Student: The target is a CheW-like domain-containing protein from Nitrospirota.

Target sequence: MLRSQQGADIERGGRKRVEVRKQQFMVFSVGNERLAARIDEVWGIEPWTGATTIPSTTPFVTSVIHRNDEMLPVYQLAEKFGHSGFQEGSLCLIIKHADGPLAICIDGRIPSLHTVDGARVRIHSGPDPDVLGTCTIGEEEIPIINLKTLGG

Starting minibinder: GEEQAEKAEELLEAQEQFLDEHKKDMPPKVVQLLEIIIELTKALLEIAKESDEDDRREKLKNVRRMMRNTLKQMKKAFGSPADELWELFEKQ

This is the structural model for those sequences.
Amino acid sequence: MLRSQQGADIERGGRKRVEVRKQQFMVFSVGNERLAARIDEVWGIEPWTGATTIPSTTPFVTSVIHRNDEMLPVYQLAEKFGHSGFQEGSLCLIIKHADGPLAICIDGRIPSLHTVDGARVRIHSGPDPDVLGTCTIGEEEIPIINLKTLGG
Amino acid sequence: GEEQAEKAEELLEAQEQFLDEHKKDMPPKVVQLLEIIIELTKALLEIAKESDEDDRREKLKNVRRMMRNTLKQMKKAFGSPADELWELFEKQ
């Protein structure tokens, strides 16, 4: 039987004593595509106020934002998915990335937070290494993005 | 715990009422920040109702961190336009 990373000791179905733990996701939009990320990878959400272009050889990282007396790199997640990134009313996610704080421009649709049963989370390998799998929220199946290691 | 859940319900009602009454008179970015705060408050309420006490603390910690960071940005960008709301948020 598949082992859940979020299980707890609650007997279910008379099989093994494995509980599938619930996970917290933030659902947001990029170019009208719905994406999900684990909430513990997100430091905050704020209005997008623009970015400054910088010379860079790192794919999708060609600008910075000014925040709290810091300069944070911007990962162009919209461009990764084939969309132009900035629109009037866009929001900014501040990410707890492995290489330090990172900013992402997302659509202005207010993100929603969901507690999702682990049984509705499917982890799989696919063609995009930044996509960990999918989660099902309501009737919608939403790709899970690994924000912590985004852009490898 | 239970006291925080009751306060979260009262806070959510106050936030929603304030937004409904004043939305047309506020800058769009202030409205966005308030809508984010309302969404975070809803998450706190849902977590407070969870029966699994072992996970509740960690889930509350995550949402409270985002709430504090969002409130900090609102204070820096727009000041404290409603002292009553600021007082309630500092207890999160």
């Amino acid at each position: 039987m598949l082992r859940s990373q979020q299980g707890a000791d609650i007997e279910r179905g008379g099989r093994k004593r494995v509980e599938v733990r619930k996970q917290q996701f933030m659902v947001f939009s990029v170019g009208n595509e719905r994406l999900a990320a684990r909430i513990d990878e997100v430091w905050g959400i704020e209005p997008w106020t623009g970015a400054t272009t910088i010379p860079s050889t790192t794919p999708f990282v060609t600008s910075v934002i000014h925040r709290n007396d810091e300069m944070l790199p911007v990962y162009q997640l919209a461009e990764k998915f084939g969309h132009s990134g900035f629109q009037e009313g866009s929001l900014c996610l501040i990410i707890k990335h492995a290489d330090g704080p990172l900013a992402i421009c997302i659509d202005g649709r207010i993100p929603s937070l969901h507690t999702v049963d682990g049984a509705r989370v499917r982890i799989h390998s696919g063609p995009d290494p930044d996509v960990l799998g999918t989660c099902t929220i309501g009737e919608e199946e939403i790709p899970i993005i690994n924000l912590k290691t985004l852009g490898g | 715990g239970e006291e925080q859940a009751e306060k979260a319900e009262e806070l959510l009602e106050a936030q929603e009422q304030f937004l409904d009454e004043h939305k047309k008179d506020m800058p769009p970015k202030v409205v966005q920040l308030l809508e984010i705060i309302i969404e975070l408050t809803k998450a706190l309420l849902e977590i407070a109702k969870e029966s699994d006490e072992d996970d509740r603390r960690e889930k509350l910690k995550n949402v409270r961190r985002m709430m504090r960071n969002t409130l900090k940005q609102m204070k820096k960008a727009f000041g404290s336009p409603a002292d009553e709301l600021w007082e309630l948020f500092e207890k999160q």

Tutor: All structures and binding outcomes here are computed predictions, not measurements.

Student: The first candidate is E39A, in the binder's second helix, where the glutamate rests against target S112. Does predicted binding get worse or better?

Tutor: Worse, most likely. Alanine only grazes target I110 and P111, so it is probably too short to replace the glutamate. The starting design remains the current lead.

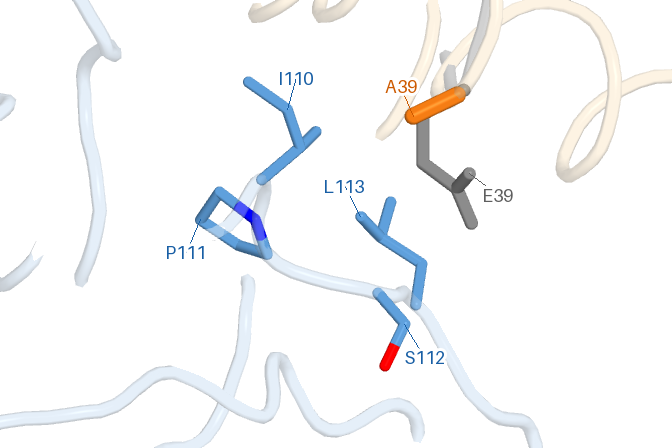
Binder change E39A near target I110, P111, S112 and L113, with the old side chain gray, the new one orange and the target's residues blue. These views use one predicted model apiece and draw its polar contacts as dashes; the text goes by what most predictions agree on, which may be fewer bonds.

Student: What does pairing K29I with E39D do to binding? In the same helix, K29 touches target P47 and hydrogen-bonds to the backbone of target W48, while E39 meets target S112.

Tutor: It greatly weakens predicted binding. No reliable bound arrangement emerges, so contacts cannot explain the loss, and neither change can be singled out.

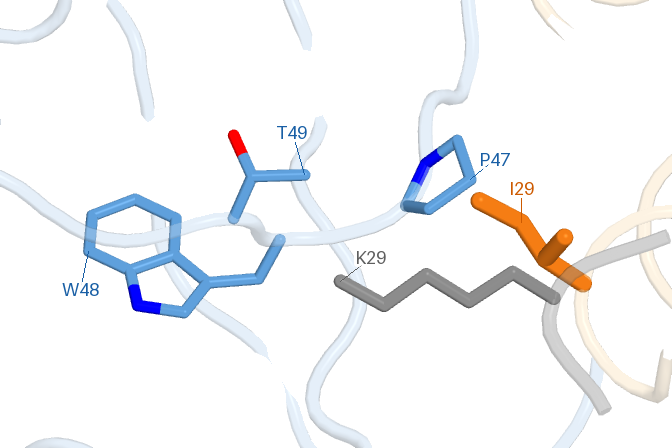
Binder change K29I near target P47, W48 and T49.

Student: What do A43H and V63I do to affinity? Binder A43 sits against target L113, and V63, in the third helix, brushes target Q24, I39 and L113.

Tutor: They raise it, by prediction, and this becomes the current lead. H43 hydrogen-bonds to target Q24 and lies against L113, H114 and T115, while binder E39 gains a bond to the target's L113 backbone. I63 stays marginal. Histidine plausibly fills space that alanine leaves empty, though the changes come together.

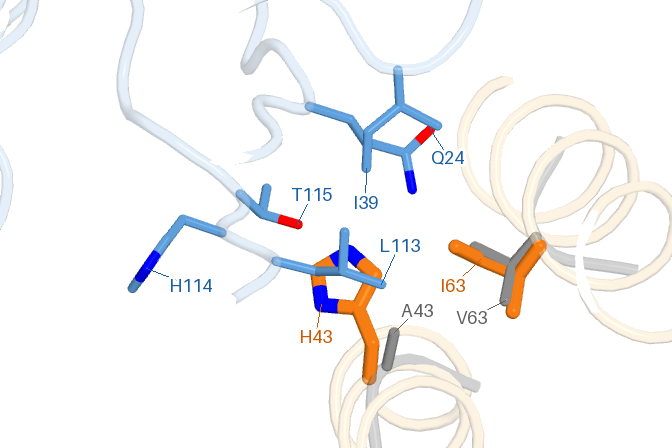
Binder changes A43H and V63I near target Q24, I39, L113, H114 and T115.

Student: Would E35Q with Q73T make a stronger or weaker candidate? Binder E35 leans on target I110, and Q73 on target E46.

Tutor: Neither; it seems equivalent in the predictions. Q35 keeps the same contact, and T73 adds a hydrogen bond to target E46 without evident benefit. The current lead stays.

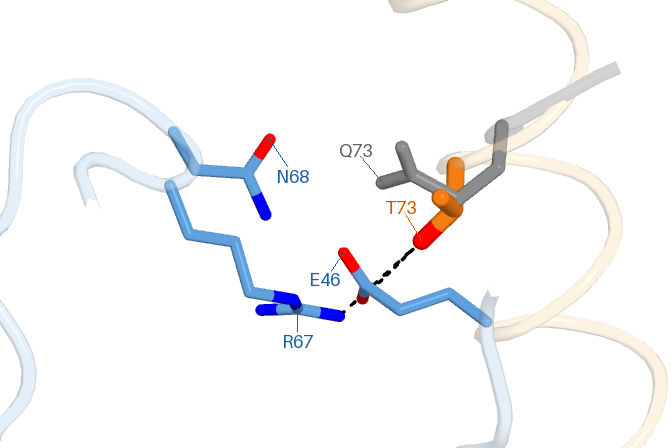
Binder change Q73T near target E46, R67 and N68.

Student: Binder I47, late in the second helix, just reaches target Q24. Is binding worse or better with I47L?

Tutor: Most likely neither, so it is not kept. Leucine skims target Q24 and T115, and a similar greasy side chain at the fringe presumably alters little.

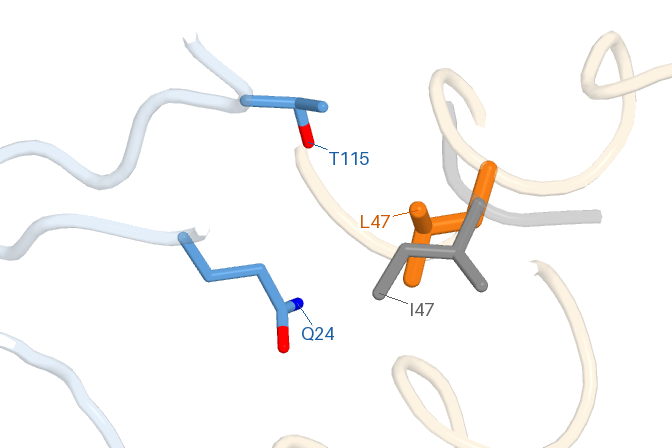
Binder change I47L near target Q24 and T115.

Student: What do Q32T and R65W do to binding? Binder Q32 hydrogen-bonds to the target's G89 backbone and touches L91. Binder R65 bonds to the target's I39 and V42 backbones and lies along W43.

Tutor: They weaken predicted binding. T32 only brushes target P47, L91 and I110. W65 still meets target W43, but binder M66 loses V42. Both positions give up backbone hydrogen bonds, a likely cost that I cannot apportion between them.

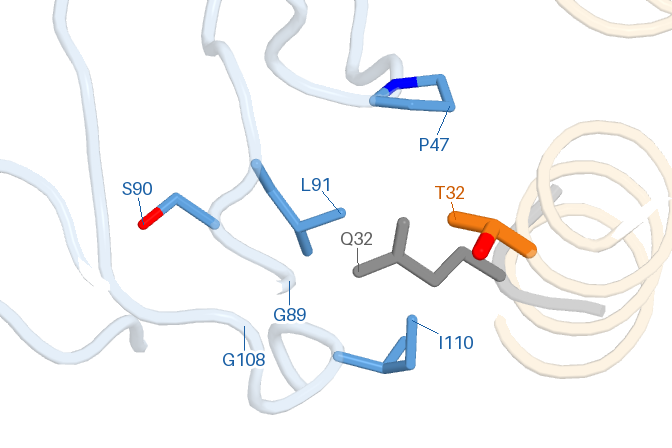
Binder change Q32T near target P47, G89, L91 and I110.

Student: What does E35Q alone do to affinity, given that binder E35 rests on target I110?

Tutor: Nothing meaningful; computed affinity holds steady, and the current lead stands. Glutamine makes the same contact, suggesting that the side chain's length matters more than its charge.

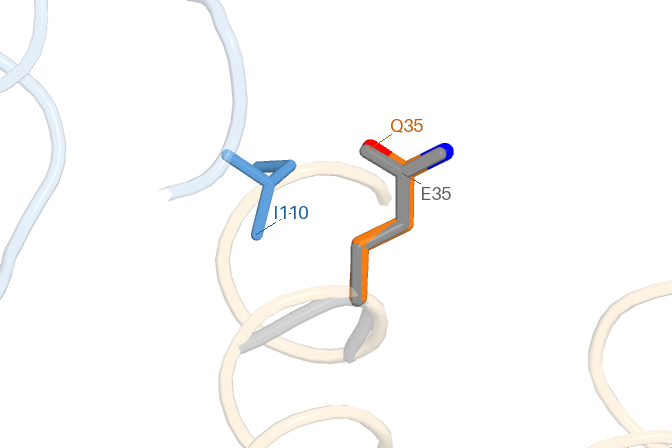
Binder change E35Q near target I110.

Student: Would K49E, N62H and N69D together be stronger or weaker? Binder K49 has no lasting target contact. In the third helix, N62 hydrogen-bonds to target Q24 and touches D40, and N69 bonds to the target's W43 backbone.

Tutor: Stronger, the predictions suggest, and all three enter the current lead. H62 nestles against target I39 and D40 and bonds to the I39 and V42 backbones, while binder R65 shifts its bonding to the target's W43 backbone. D69 forms a salt bridge with target R67 but sits near the like-charged E46. E49 stays uninvolved. The histidine's fit is an appealing explanation, but nothing isolates it.

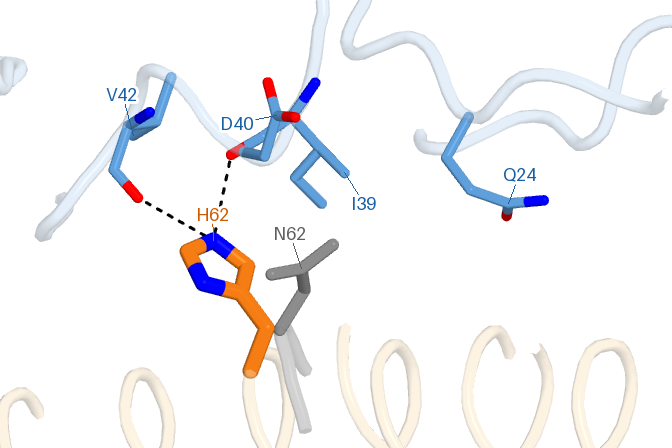
Binder change N62H near target Q24, I39, D40 and V42.

Student: Binder K59 hydrogen-bonds to the target's K22 backbone and touches Q24. Does K59N make binding worse or better?

Tutor: Most likely neither, and the lysine stays. Asparagine keeps the contact with target Q24 but loses the bond, which therefore seems dispensable.

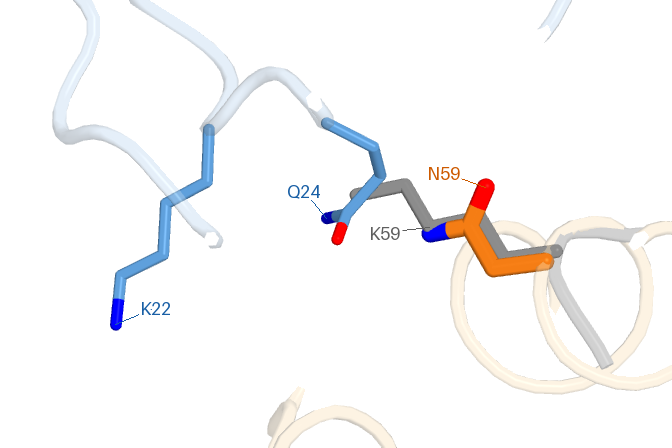
Binder change K59N near target K22 and Q24.

Student: What do E39R and K76Q do to binding? Binder E39 now lies against target S112 and L113, bonding to the latter's backbone, and K76 bonds to target N68.

Tutor: They sharply weaken modelled binding. R39 touches target I110 and S112 but loses L113, and both Q76 and binder Q73 lack their former bonds to target N68. Reversing the charge at 39 may suit this spot poorly, though the other losses could contribute.

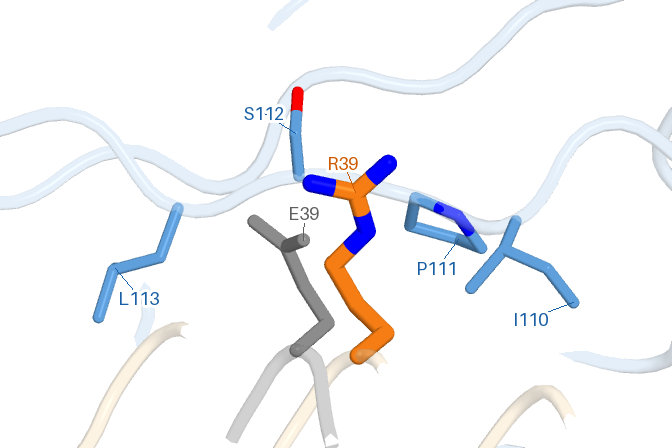
Binder change E39R near target I110, P111, S112 and L113.

Student: What do Q32Y, E46S and I47Y do to affinity? Binder Q32 engages target G89 and L91. Binder E46 lightly touches target L113, H114 and T115, and binder I47 grazes target Q24.

Tutor: They lower predicted affinity drastically, leaving no trustworthy bound structure. Bulky tyrosines might crowd the interface, but that is conjecture.

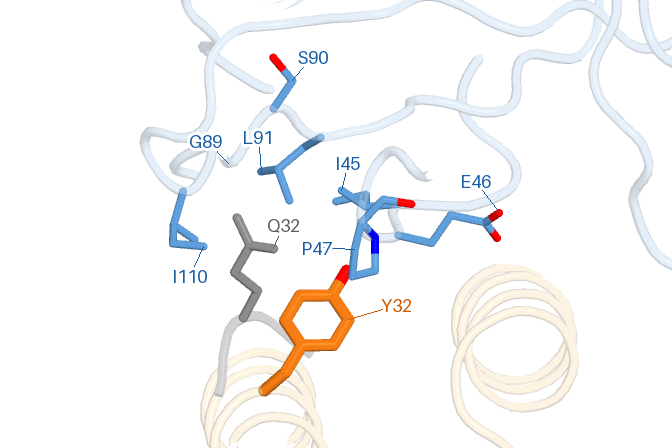
Binder change Q32Y, laid onto the earlier design's pose, near target I45, P47, G89, L91 and I110.

Student: Binder K29 currently touches target P47 and T49. Would K29D be stronger or weaker?

Tutor: Neither; it is predicted to be equivalent and is set aside. Aspartate still meets target P47, and binder Q32 picks up target I110. Positive charge at 29 appears unnecessary.

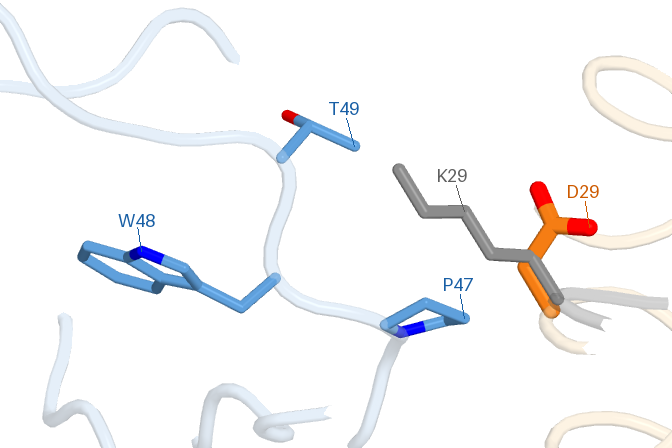
Binder change K29D near target P47, W48 and T49.

Student: Binder R65 lies along target W43 and bonds to its backbone. Is binding worse or better with R65K?

Tutor: Most likely neither, so arginine remains. Lysine makes no persistent target contact, which suggests that the arginine's interactions add little in this design.

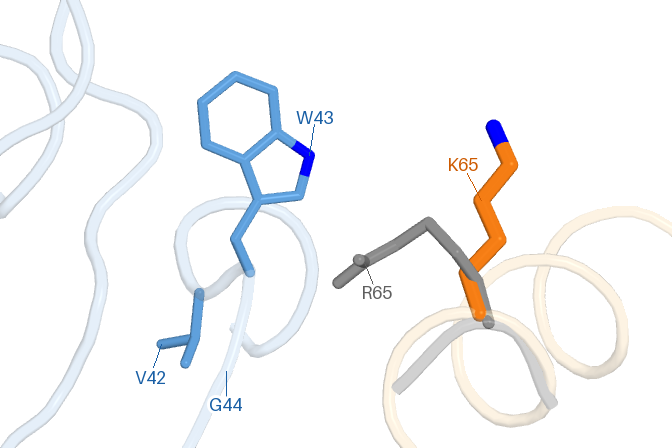
Binder change R65K near target V42, W43 and G44.

Student: What does K29L do to binding, replacing the lysine beside target P47 and T49?

Tutor: It strengthens predicted binding and gives us the current lead. Leucine rests on target P47, as binder Q32 now does too. A nonpolar side chain probably suits the proline ring better than a charged one. Meanwhile, binder E39 trades target S112 and L113 for I110, so its backbone hydrogen bond seems inessential.

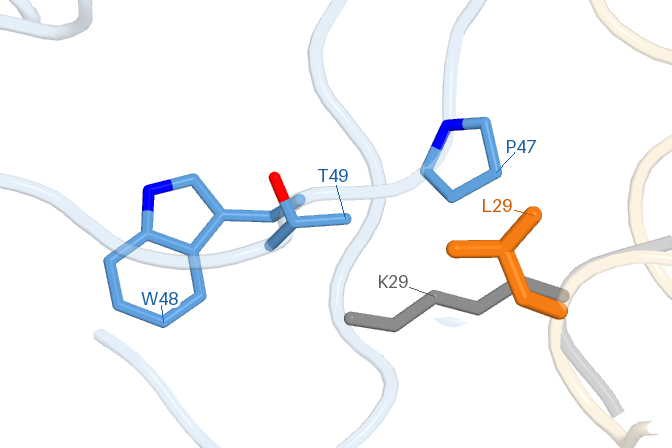
Binder change K29L near target P47, W48 and T49.

Student: What do L29Y, H43V and Q73R do to affinity? Binder L29 covers target P47, and Q73 touches target E46. Binder H43 bonds to target Q24 and contacts I39, L113 and H114.

Tutor: They lower computed affinity steeply. Y29 reaches target P47 and T49, and R73 forms a salt bridge with target E46 while nearing the positive R67. V43 retains only target L113, and binder I36 and E39 both lose target I110. I suspect the missing histidine, although the other changes may share the blame.

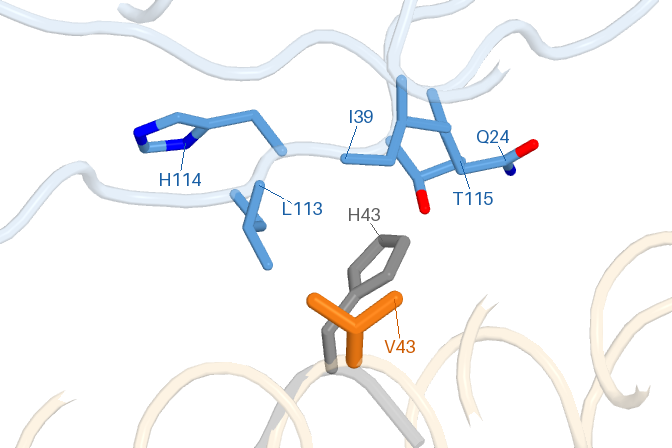
Binder change H43V near target Q24, I39, L113, H114 and T115.

Student: Would H43G, R65K and D69I make a stronger or weaker candidate? Binder H43 holds those same contacts, R65 engages target W43, and D69 has no stable partner in the current lead.

Tutor: Much weaker, by prediction. G43 scarcely reaches target L113, K65 has no consistent contact, and I69 skims target W43, E46 and R67. New contacts elsewhere, with target Q24 and T115, do not compensate. R65K was neutral on its own earlier, so suspicion falls on glycine, which removes the ring and can loosen a helix. D69I is not excluded.

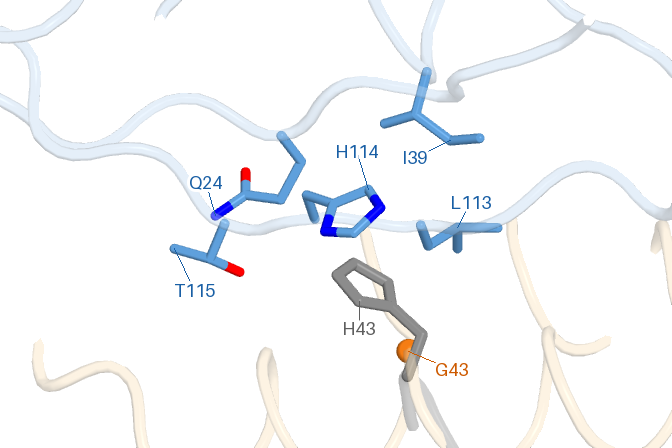
Binder change H43G near target Q24, I39, L113, H114 and T115.

Student: Which design is best overall?

Tutor: The one carrying K29L, A43H, K49E, N62H, V63I and N69D. It is predicted to bind far better than the start, with a confidently modelled interface.

Final sequence: GEEQAEKAEELLEAQEQFLDEHKKDMPPLVVQLLEIIIELTKHLLEIAEESDEDDRREKLKHIRRMMRDTLKQMKKAFGSPADELWELFEKQ

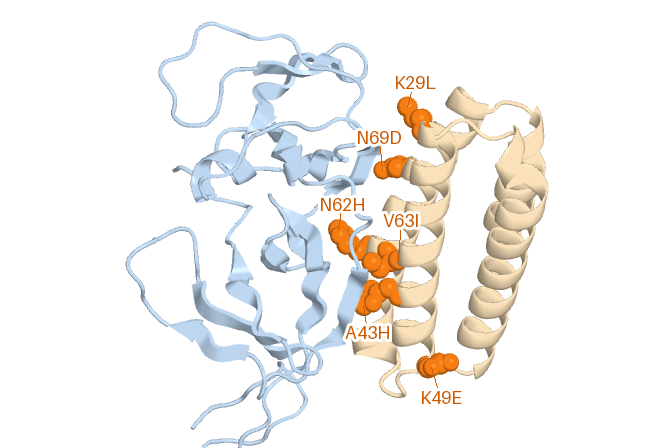
The final complex, with the target pale blue, the binder pale orange and side chains that differ from the start as orange spheres.

Student: What does this target want from a binder?

Tutor: The predictions favor two helices covering its nonpolar patches and bonding to exposed backbone. Binder L29, L33, I36 and M66 supply greasy contacts around target P47, I45 and I110, though of these only position 29 is varied. Histidine looks favored at binder 43, beside target Q24, L113 and H114, and at binder 62, beside target I39, D40 and V42, although both arrive with other changes. Glutamine at binder 32 reaches the target's G89 backbone, and glutamate fares best among the residues tried at binder 39.

Binder positions 35, 47, 59 and 65 tolerate modest substitutions. The predictions argue against alanine at 39 and, less certainly because the changes are combined, against aspartate or arginine at 39, valine or glycine at 43, and threonine or tyrosine at 32. An added hydrogen bond or salt bridge does not by itself ensure better predicted binding.